Designing a minibinder against a heavy metal-binding domain protein

The surface this binder covered was mostly beta sheet: an exposed strand edge, a hydrophobic patch between that edge and a helix, and a group of aromatic side chains on the sheet's face. It belonged to a heavy metal-binding domain-containing protein from Pseudomonadota. All structures and binding outcomes here were computed, not measured.

Target sequence: MNIITADTLPNNMRIKEIHGIIETTYPIEISKKGFIRGLVERNKNEHQEAYDNFVNSAKELGNGNTIYGVKISTAIGSFSNGTYLYITYYGTIATTEIIE

Starting minibinder, 82 residues: SEAVRGMSPKARALLAEAQAIAERLKKAAGEPPPVTIELEVDDDGDDEVVTQADFSTIRNAVLEVLPDIIPKSLTIFVKRRN

Structure prediction before any mutation:
């Protein structure tokens, strides 16, 4: 799976087909008692978990070999069972090929 | 909401479909598994694009419908029909 953050592909790639747009939202539990601690220090590992979920979710759809135009956002959500950091990945799934 | 007022007709239709799917999942599931919502948009009409803001609106509407127990993850895929 090729992951490209740019909105356009490298010059040695072309799009054969655009399959659609995927968004994944991955909750990270901060505290069941509502306390928020160490958000800055925790972001590295939590972003990796959200990234892996994004890529794996795209692979499970069974379409394409590339995700491009990748965007990332975060938000904090409060629910009856705890406080969560939501990490959202967004991108366009396509089939691309290398141009020689 | 005011975000909905900025959506295209195609994006609003996708919002309504996503809300209906989330309502069915809410009724069917006792526990919140990982949730995937797959939507489809026609590719042979005008080039209306579902924007990142549209996706945010749809995601928030889905999360408001699901039970208090948070799903392990939420995936929304808007597939282009070829």
């Amino acid at each position: 799976m090729n992951i490209i953050t740019a909105d356009t592909l490298p010059n040695n790639m072309r799009i054969k087909e655009i399959h659609g747009i995927i968004e994944t939202t991955y909750p990270i539990e901060i505290s069941k008692k509502g306390f928020i601690r160490g958000l800055v220090e925790r972001n590295k590992n939590e972003h990796q978990e959200a990234y892996d979920n994004f890529v794996n979710s795209a692979k499970e759809l069974g379409n394409g070999n590339t995700i491009y135009g990748v965007k990332i956002s975060t938000a904090i959500g409060s629910f009856s069972n705890g406080t969560y950091l939501y990490i959202t990945y967004y991108g366009t799934i396509a089939t691309t090929e290398i141009i020689e | 909401s005011e975000a909905v007022r900025g959506m295209s007709p195609k994006a609003r239709a996708l919002l309504a479909e996503a809300q209906a799917i989330a309502e069915r999942l809410k009724k069917a599931a006792g526990e919140p598994p990982p949730v995937t919502i797959e939507l489809e948009v026609d590719d042979d009409g005008d080039d209306e694009v579902v924007t990142q803001a549209d996706f945010s609106t749809i995601r928030n509407a889905v999360l408001e419908v699901l039970p208090d127990i948070i799903p392990k993850s939420l995936t929304i895929f808007v597939k282009r029909r070829n």

In the starting model, the binder's second strand paired with the target's edge through backbone hydrogen bonds, while its fourth helix and the following loop lay against the sheet. Below, target residues are always labelled as such, and all others are the binder's.

Trial 1 made E48L in the third helix, where the glutamate had no stable contact with the target. Introducing E48L was predicted to leave binding about the same, so the starting design stayed. The leucine found no partner either, which probably explains the indifference. Elsewhere, T36 met target L61 and I70 met target Y86, while T75 lost its hydrogen bond to target S57.

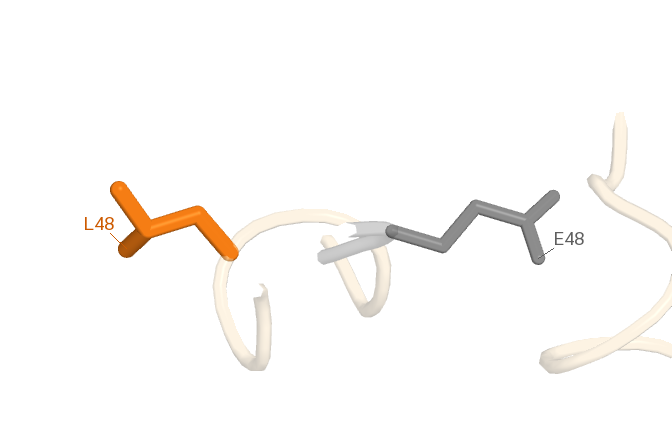
E48L with the old binder laid onto the new pose, old side chain gray and new one orange; target residues, blue in close-ups, are too distant to be drawn here. The close-ups each come from a single predicted structure, whose polar contacts are dashed; the description keeps to bonds found in a majority of the models.

Trial 2 combined R59Q+I70V+F77M. R59, in the fourth helix, formed a salt bridge with target E23, and loop residue I70 rested on target P27, F79 and Y84. F77, on the second strand, sat among target H19 to I22, L61 and I93. The variant's predicted affinity decreased sharply, and it could not be placed reliably on the target. Losing a charge pair while changing hydrophobic shapes was a plausible cause, though no single substitution could be blamed.

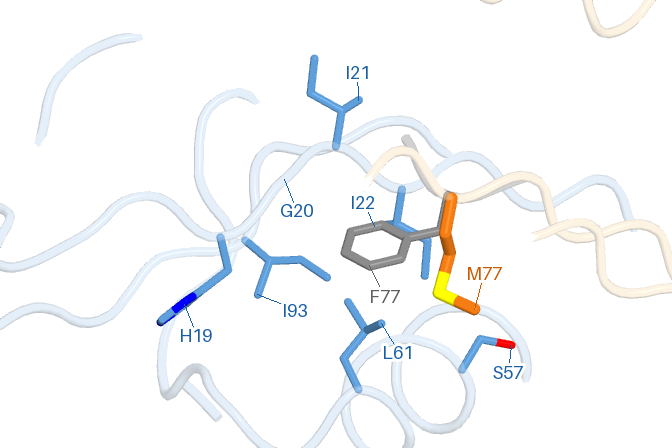
F77M with target residues including I21, I22, L61 and I93.

Trial 3 tested S73Y+N82R. S73, on the second strand, grazed target T25, Y26, P27 and N53, while the terminal N82 had no lasting contact. The computed change in binding was a decrease, and no dependable complex emerged. Tyrosine may have been too bulky where the strands met, but its effect was not separated from the arginine's.

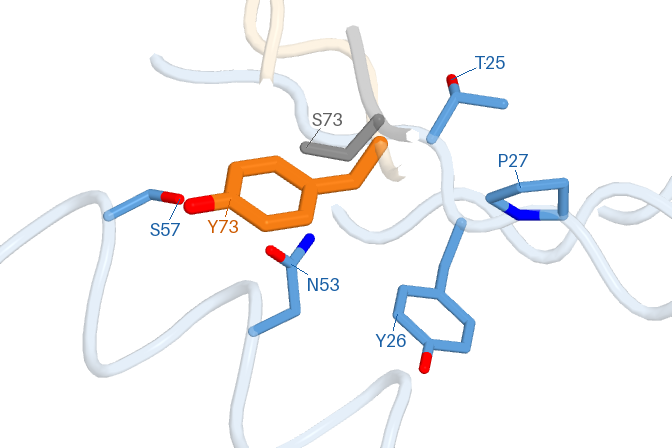
S73Y with target T25, Y26, P27, N53 and S57.

Trial 4 changed loop residues with E31K+P67K+I70P. Neither E31 nor P67 held on to the target, whereas I70 lay against target P27, F79 and Y84. Relative to the best design so far, the set greatly strengthened the modelled association, and all three substitutions were carried forward. K67 made a backbone hydrogen bond with target S80, and P70, P71 and L63 gathered on target F79. E38 reached target L61, while K31 stayed unengaged. Unlike proline, lysine has a backbone NH, and moving the proline may have reshaped the loop to fit, although the credit belongs to the set.

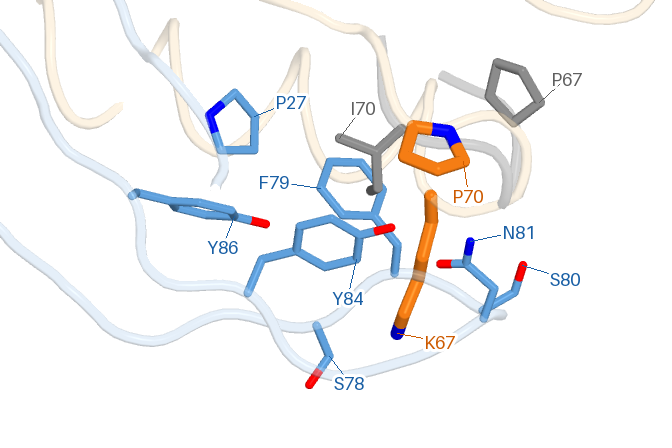
I70P and P67K with target residues including P27, F79, S80 and Y84.

Trial 5 tried L63Q+K72L+I76A. L63, in the fourth helix, leaned on target F79 and Y86, loop residue K72 brushed target Y26 and P27, and I76 paired its backbone with target E23. Introducing these substitutions was predicted to lower binding greatly, leaving no trustworthy arrangement of the chains. Glutamine probably suited the aromatic patch poorly, and alanine, a weaker strand former than isoleucine, may have loosened the pairing.

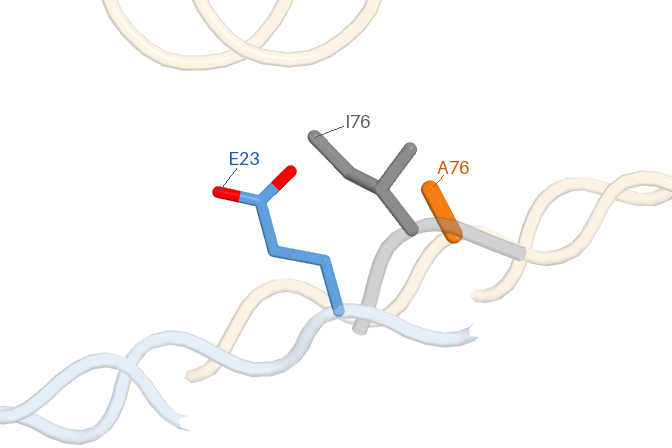
I76A with target E23.

Trial 6 made E38D+Q52Y+L63F. E38, on the first strand, touched target L61, Q52 in the fourth helix touched target Y90, and L63 touched target F79 and Y86. The variant's expected affinity fell steeply. The shorter D38 hardly reached target L61, Y52 stayed on target Y90, and F63 added target T25. However, K67 lost its bond to target S80 and P71 left target F79, suggesting that extra bulk nearby may have displaced the loop.

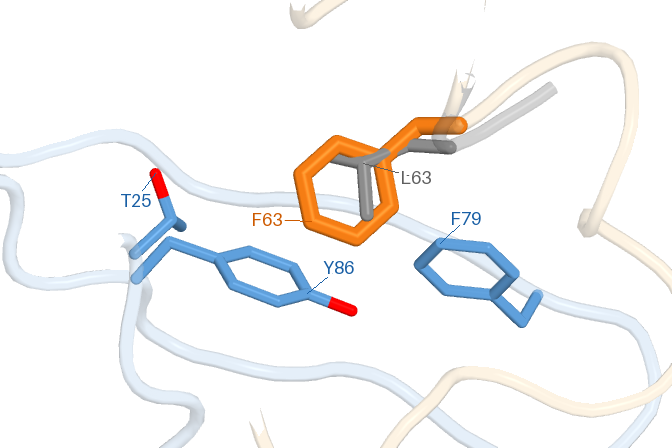
L63F with target T25, F79 and Y86.

Trial 7 combined T36I+Q52F+I76K. T36, on the first strand, lay against target L61, Q52 lay against target Y90, and I76 was backbone-bonded to target E23. The predicted change in binding was a large decrease. No reliable complex was available to explain it. Lysine might look like a partner for target E23, but a backbone bond does not guarantee that the side chains can pair.

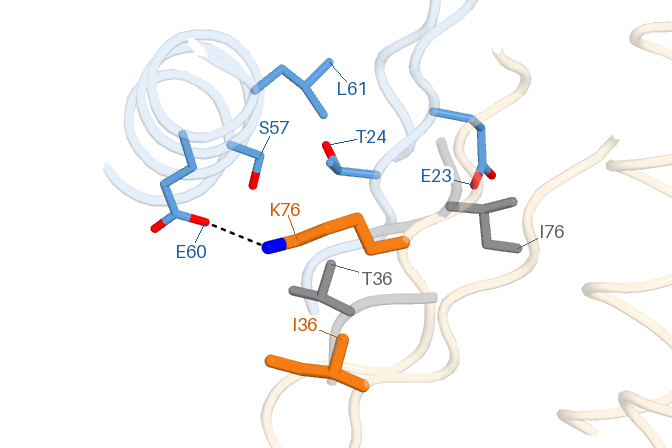
I76K and T36I with target E23, T24, S57, E60 and L61.

Trial 8 tested R59M+D68G. R59 lay across target E23 and T25 and formed the salt bridge, while loop residue D68 only skimmed target S80. Relative to the best design so far, the pair weakened the computed association. M59 still covered target E23 to T25, but without the charge pair. The bond from K67 to target S80 also went, as did the contacts of L63 with target F79 and E38 with target L61. Either the missing charge or a floppier glycine loop could have been responsible.

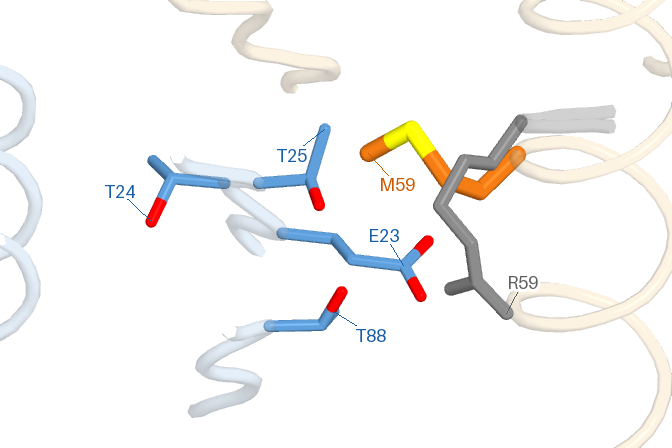
R59M with target E23, T24, T25 and T88.

Trial 9 tried F55Y+T75Q. F55, in the fourth helix, nestled against target I21, E23 and Y90. T75, on the second strand, touched target I22 and T24 and hydrogen-bonded to target S57. Introducing the pair was predicted to lower binding substantially, and the binder's placement became uncertain. Both sites may have been too snug for an added hydroxyl or a longer polar side chain.

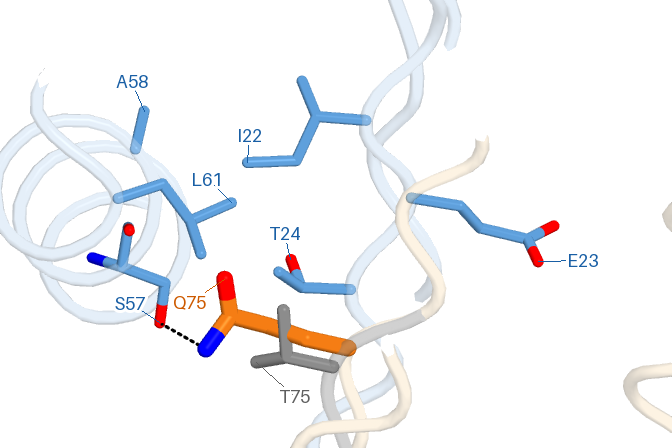
T75Q with target residues including I22, T24, S57 and L61.

Trial 10 made F77R alone, replacing the ring that sat over target G20 and among target I21, I22, L61 and I93. The variant's modelled affinity dropped dramatically, with no convincing bound structure. Here the loss could be assigned to one position. Most likely, the hydrophobic patch could not accommodate a charged, flexible side chain in place of a flat nonpolar one.

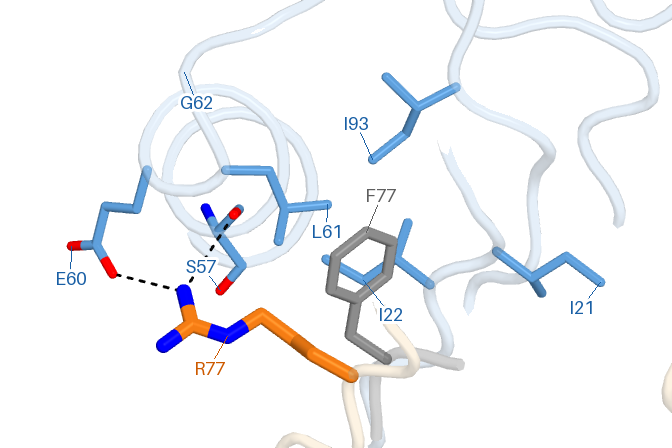
F77R with target residues including I22, E60, L61 and I93.

Trial 11 combined K72L+L74K+I76V. K72 made glancing contact with target Y26 and P27, while L74 and I76 paired through their backbones with target T25 and E23, respectively. The computed effect on binding was a large decrease, and the docking was unresolved. The new residues could in principle make the same backbone bonds, so the original side chains may have helped hold the strand in position.

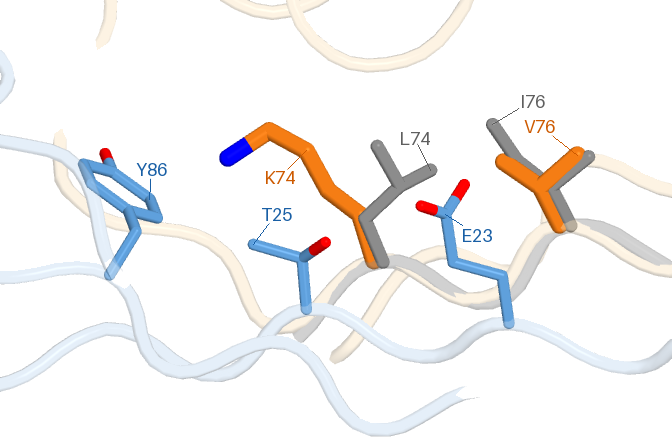
L74K and I76V with target E23, T25 and Y86.

Trial 12 tested Q52I+D68Y+R80L. Q52 touched target Y90 and D68 grazed target S80. R80, on the second strand, rested on target I18 and shared a backbone bond with target H19. Relative to the best design so far, the set greatly weakened the predicted association. I52 kept target Y90, Y68 brushed target F79, and L80 kept its backbone bond while spreading over target I18 to G20. Yet E38, F55 and L63 came away from target L61, Y90 and F79, respectively, which suggests that the wider fit had suffered.

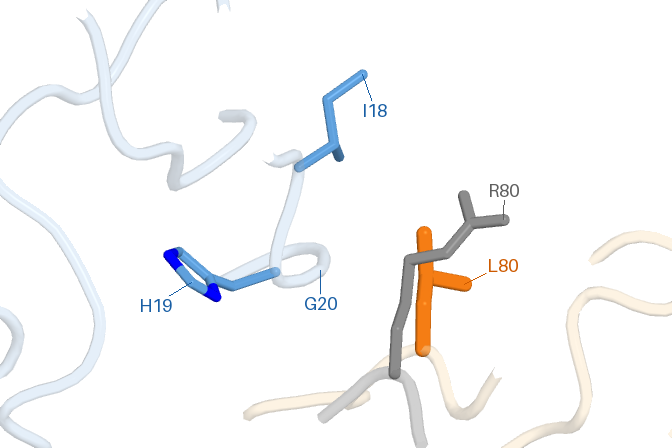
R80L with target I18, H19 and G20.

Trial 13 made P34H on the first strand, where the proline had no persistent target contact. Introducing P34H was predicted to raise binding, and it joined the best design so far. H34 only grazed target N53, so the contacts hardly explained the gain. Proline fits poorly in many strand positions, and removing it may have helped the binder's own sheet.

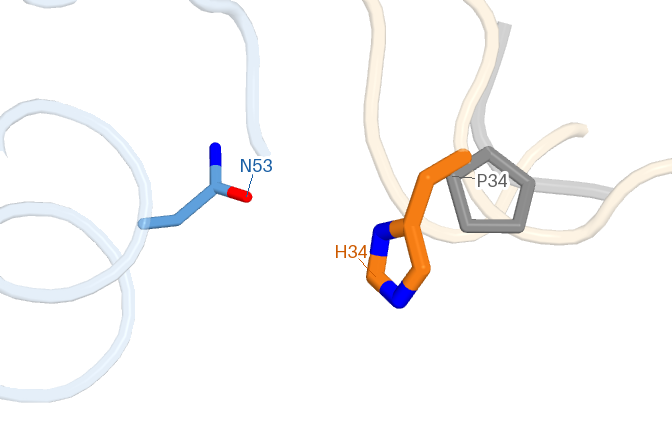
P34H with target N53.

Trial 14 tried F77R+V78L+K79R along the second strand. F77 occupied the patch around target I22, L61 and I93, V78 was backbone-paired with target I21, and K79 lightly touched target H19 and G20. The variant's expected affinity decreased greatly, and no credible complex formed in the model. F77R had done similar damage alone, so it was probably enough to account for this.

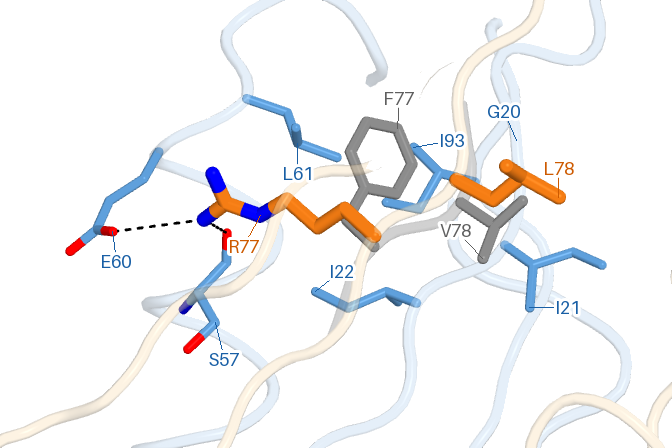
F77R and V78L with target residues including G20, I21, I22, L61 and I93.

Trial 15 combined V50I+P70M+K79L. Loop residue V50 skimmed target I21, P70 sat on target F79 and Y84, and K79 skimmed target H19 and G20. The modelled change in binding was a steep decrease. I50 and L79 remained marginal, while M70 shifted to target P27, Y84 and Y86. K67 lost its bond to target S80, L63 left target F79, and E38 left target L61. This fitted the idea that proline at 70 set the loop's shape, without proving it.

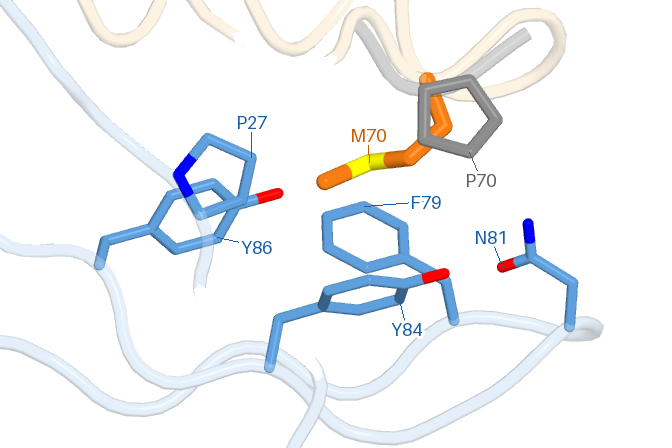
P70M with target P27, F79, N81, Y84 and Y86.

Trial 16 tested D47L+E48L in the third helix, where neither acidic residue steadily engaged the target. Relative to the best design so far, the pair strengthened the predicted association, and both were kept. L47 settled on target G20 and I21, while L48 remained free. T36, Q52 and F55 gained target L61, K71 and I22, respectively, although L63 left target Y86, and S73 and T75 lost hydrogen bonds to target N53 and S57. Since E48L alone had been neutral in the starting design, hydrophobic packing by L47 was the likelier source of the gain.

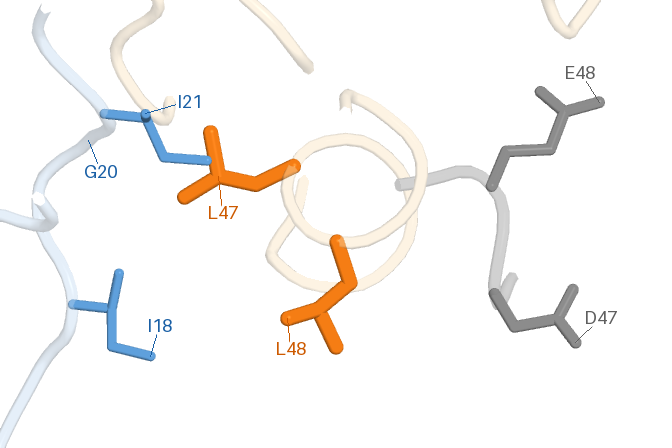
D47L and E48L with target I18, G20 and I21, the old binder laid onto the new pose.

Trial 17 made K67M+T75S. K67 supplied the backbone bond to target S80, and T75 rested on target I22 and T24. Introducing the pair was predicted to lower binding severely, with no well-defined complex. Serine lacks threonine's methyl group and favors strands less, which may have mattered, though the methionine could also have disturbed the loop.

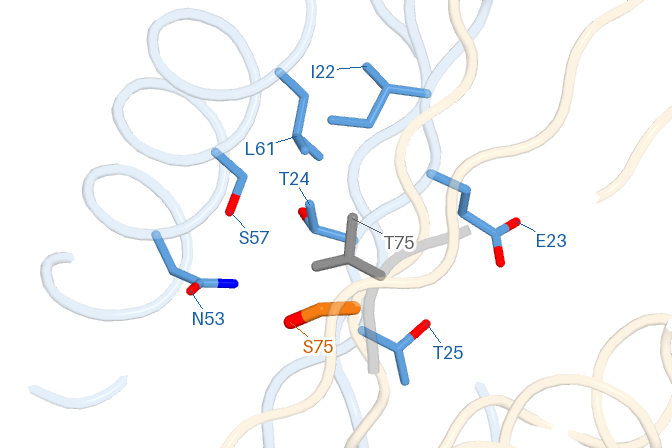
T75S with target residues including I22, T24 and S57, the variant laid onto the earlier design's pose.

The overall best was the design from trial 16. It carried E31K+P34H+D47L+E48L+P67K+I70P and was predicted to bind far better than the start, with a confidently modelled interface.

Final sequence: SEAVRGMSPKARALLAEAQAIAERLKKAAGKPPHVTIELEVDDDGDLLVVTQADFSTIRNAVLEVLKDIPPKSLTIFVKRRN

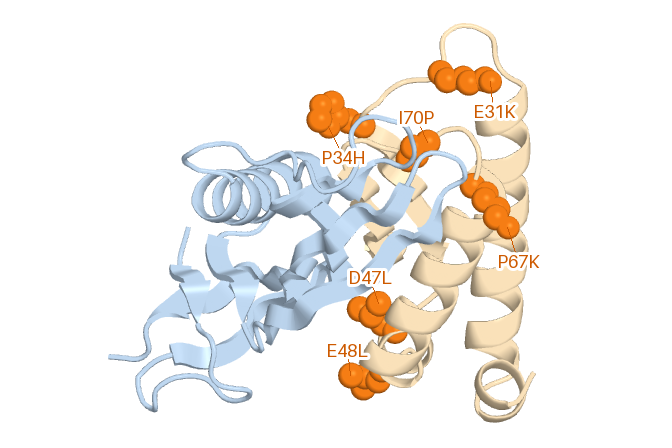
The whole final complex, target pale blue and binder pale orange, with side chains that differ from the start as orange spheres.

For this target, the predictions favored a binder strand running along the exposed edge, with L74, I76, V78 and R80 backbone-bonded to target T25, E23, I21 and H19. That strand did best with phenylalanine at 77 against target I22, L61 and I93, and small, branched threonine at 75. In the final model, R80 also formed a salt bridge with target E17. Over the sheet, the favored arrangement had a hydrophobic L47 on target G20 and I21, Q52 and aromatic F55 by target Y90, and a positive R59 opposite target E23. Around target F79, it had compact nonpolar side chains at L63, P70 and P71, with the backbone of K67 reaching target S80.

The clearest thing the predictions disfavored was arginine at 77. They also preferred histidine to proline at 34. More tentatively, since these substitutions came in groups, they argued against trimming the pairing strand's side chains or adding charge there, removing the charge at 59, and accepting extra local packing at the cost of the loop's hold on target F79 and S80.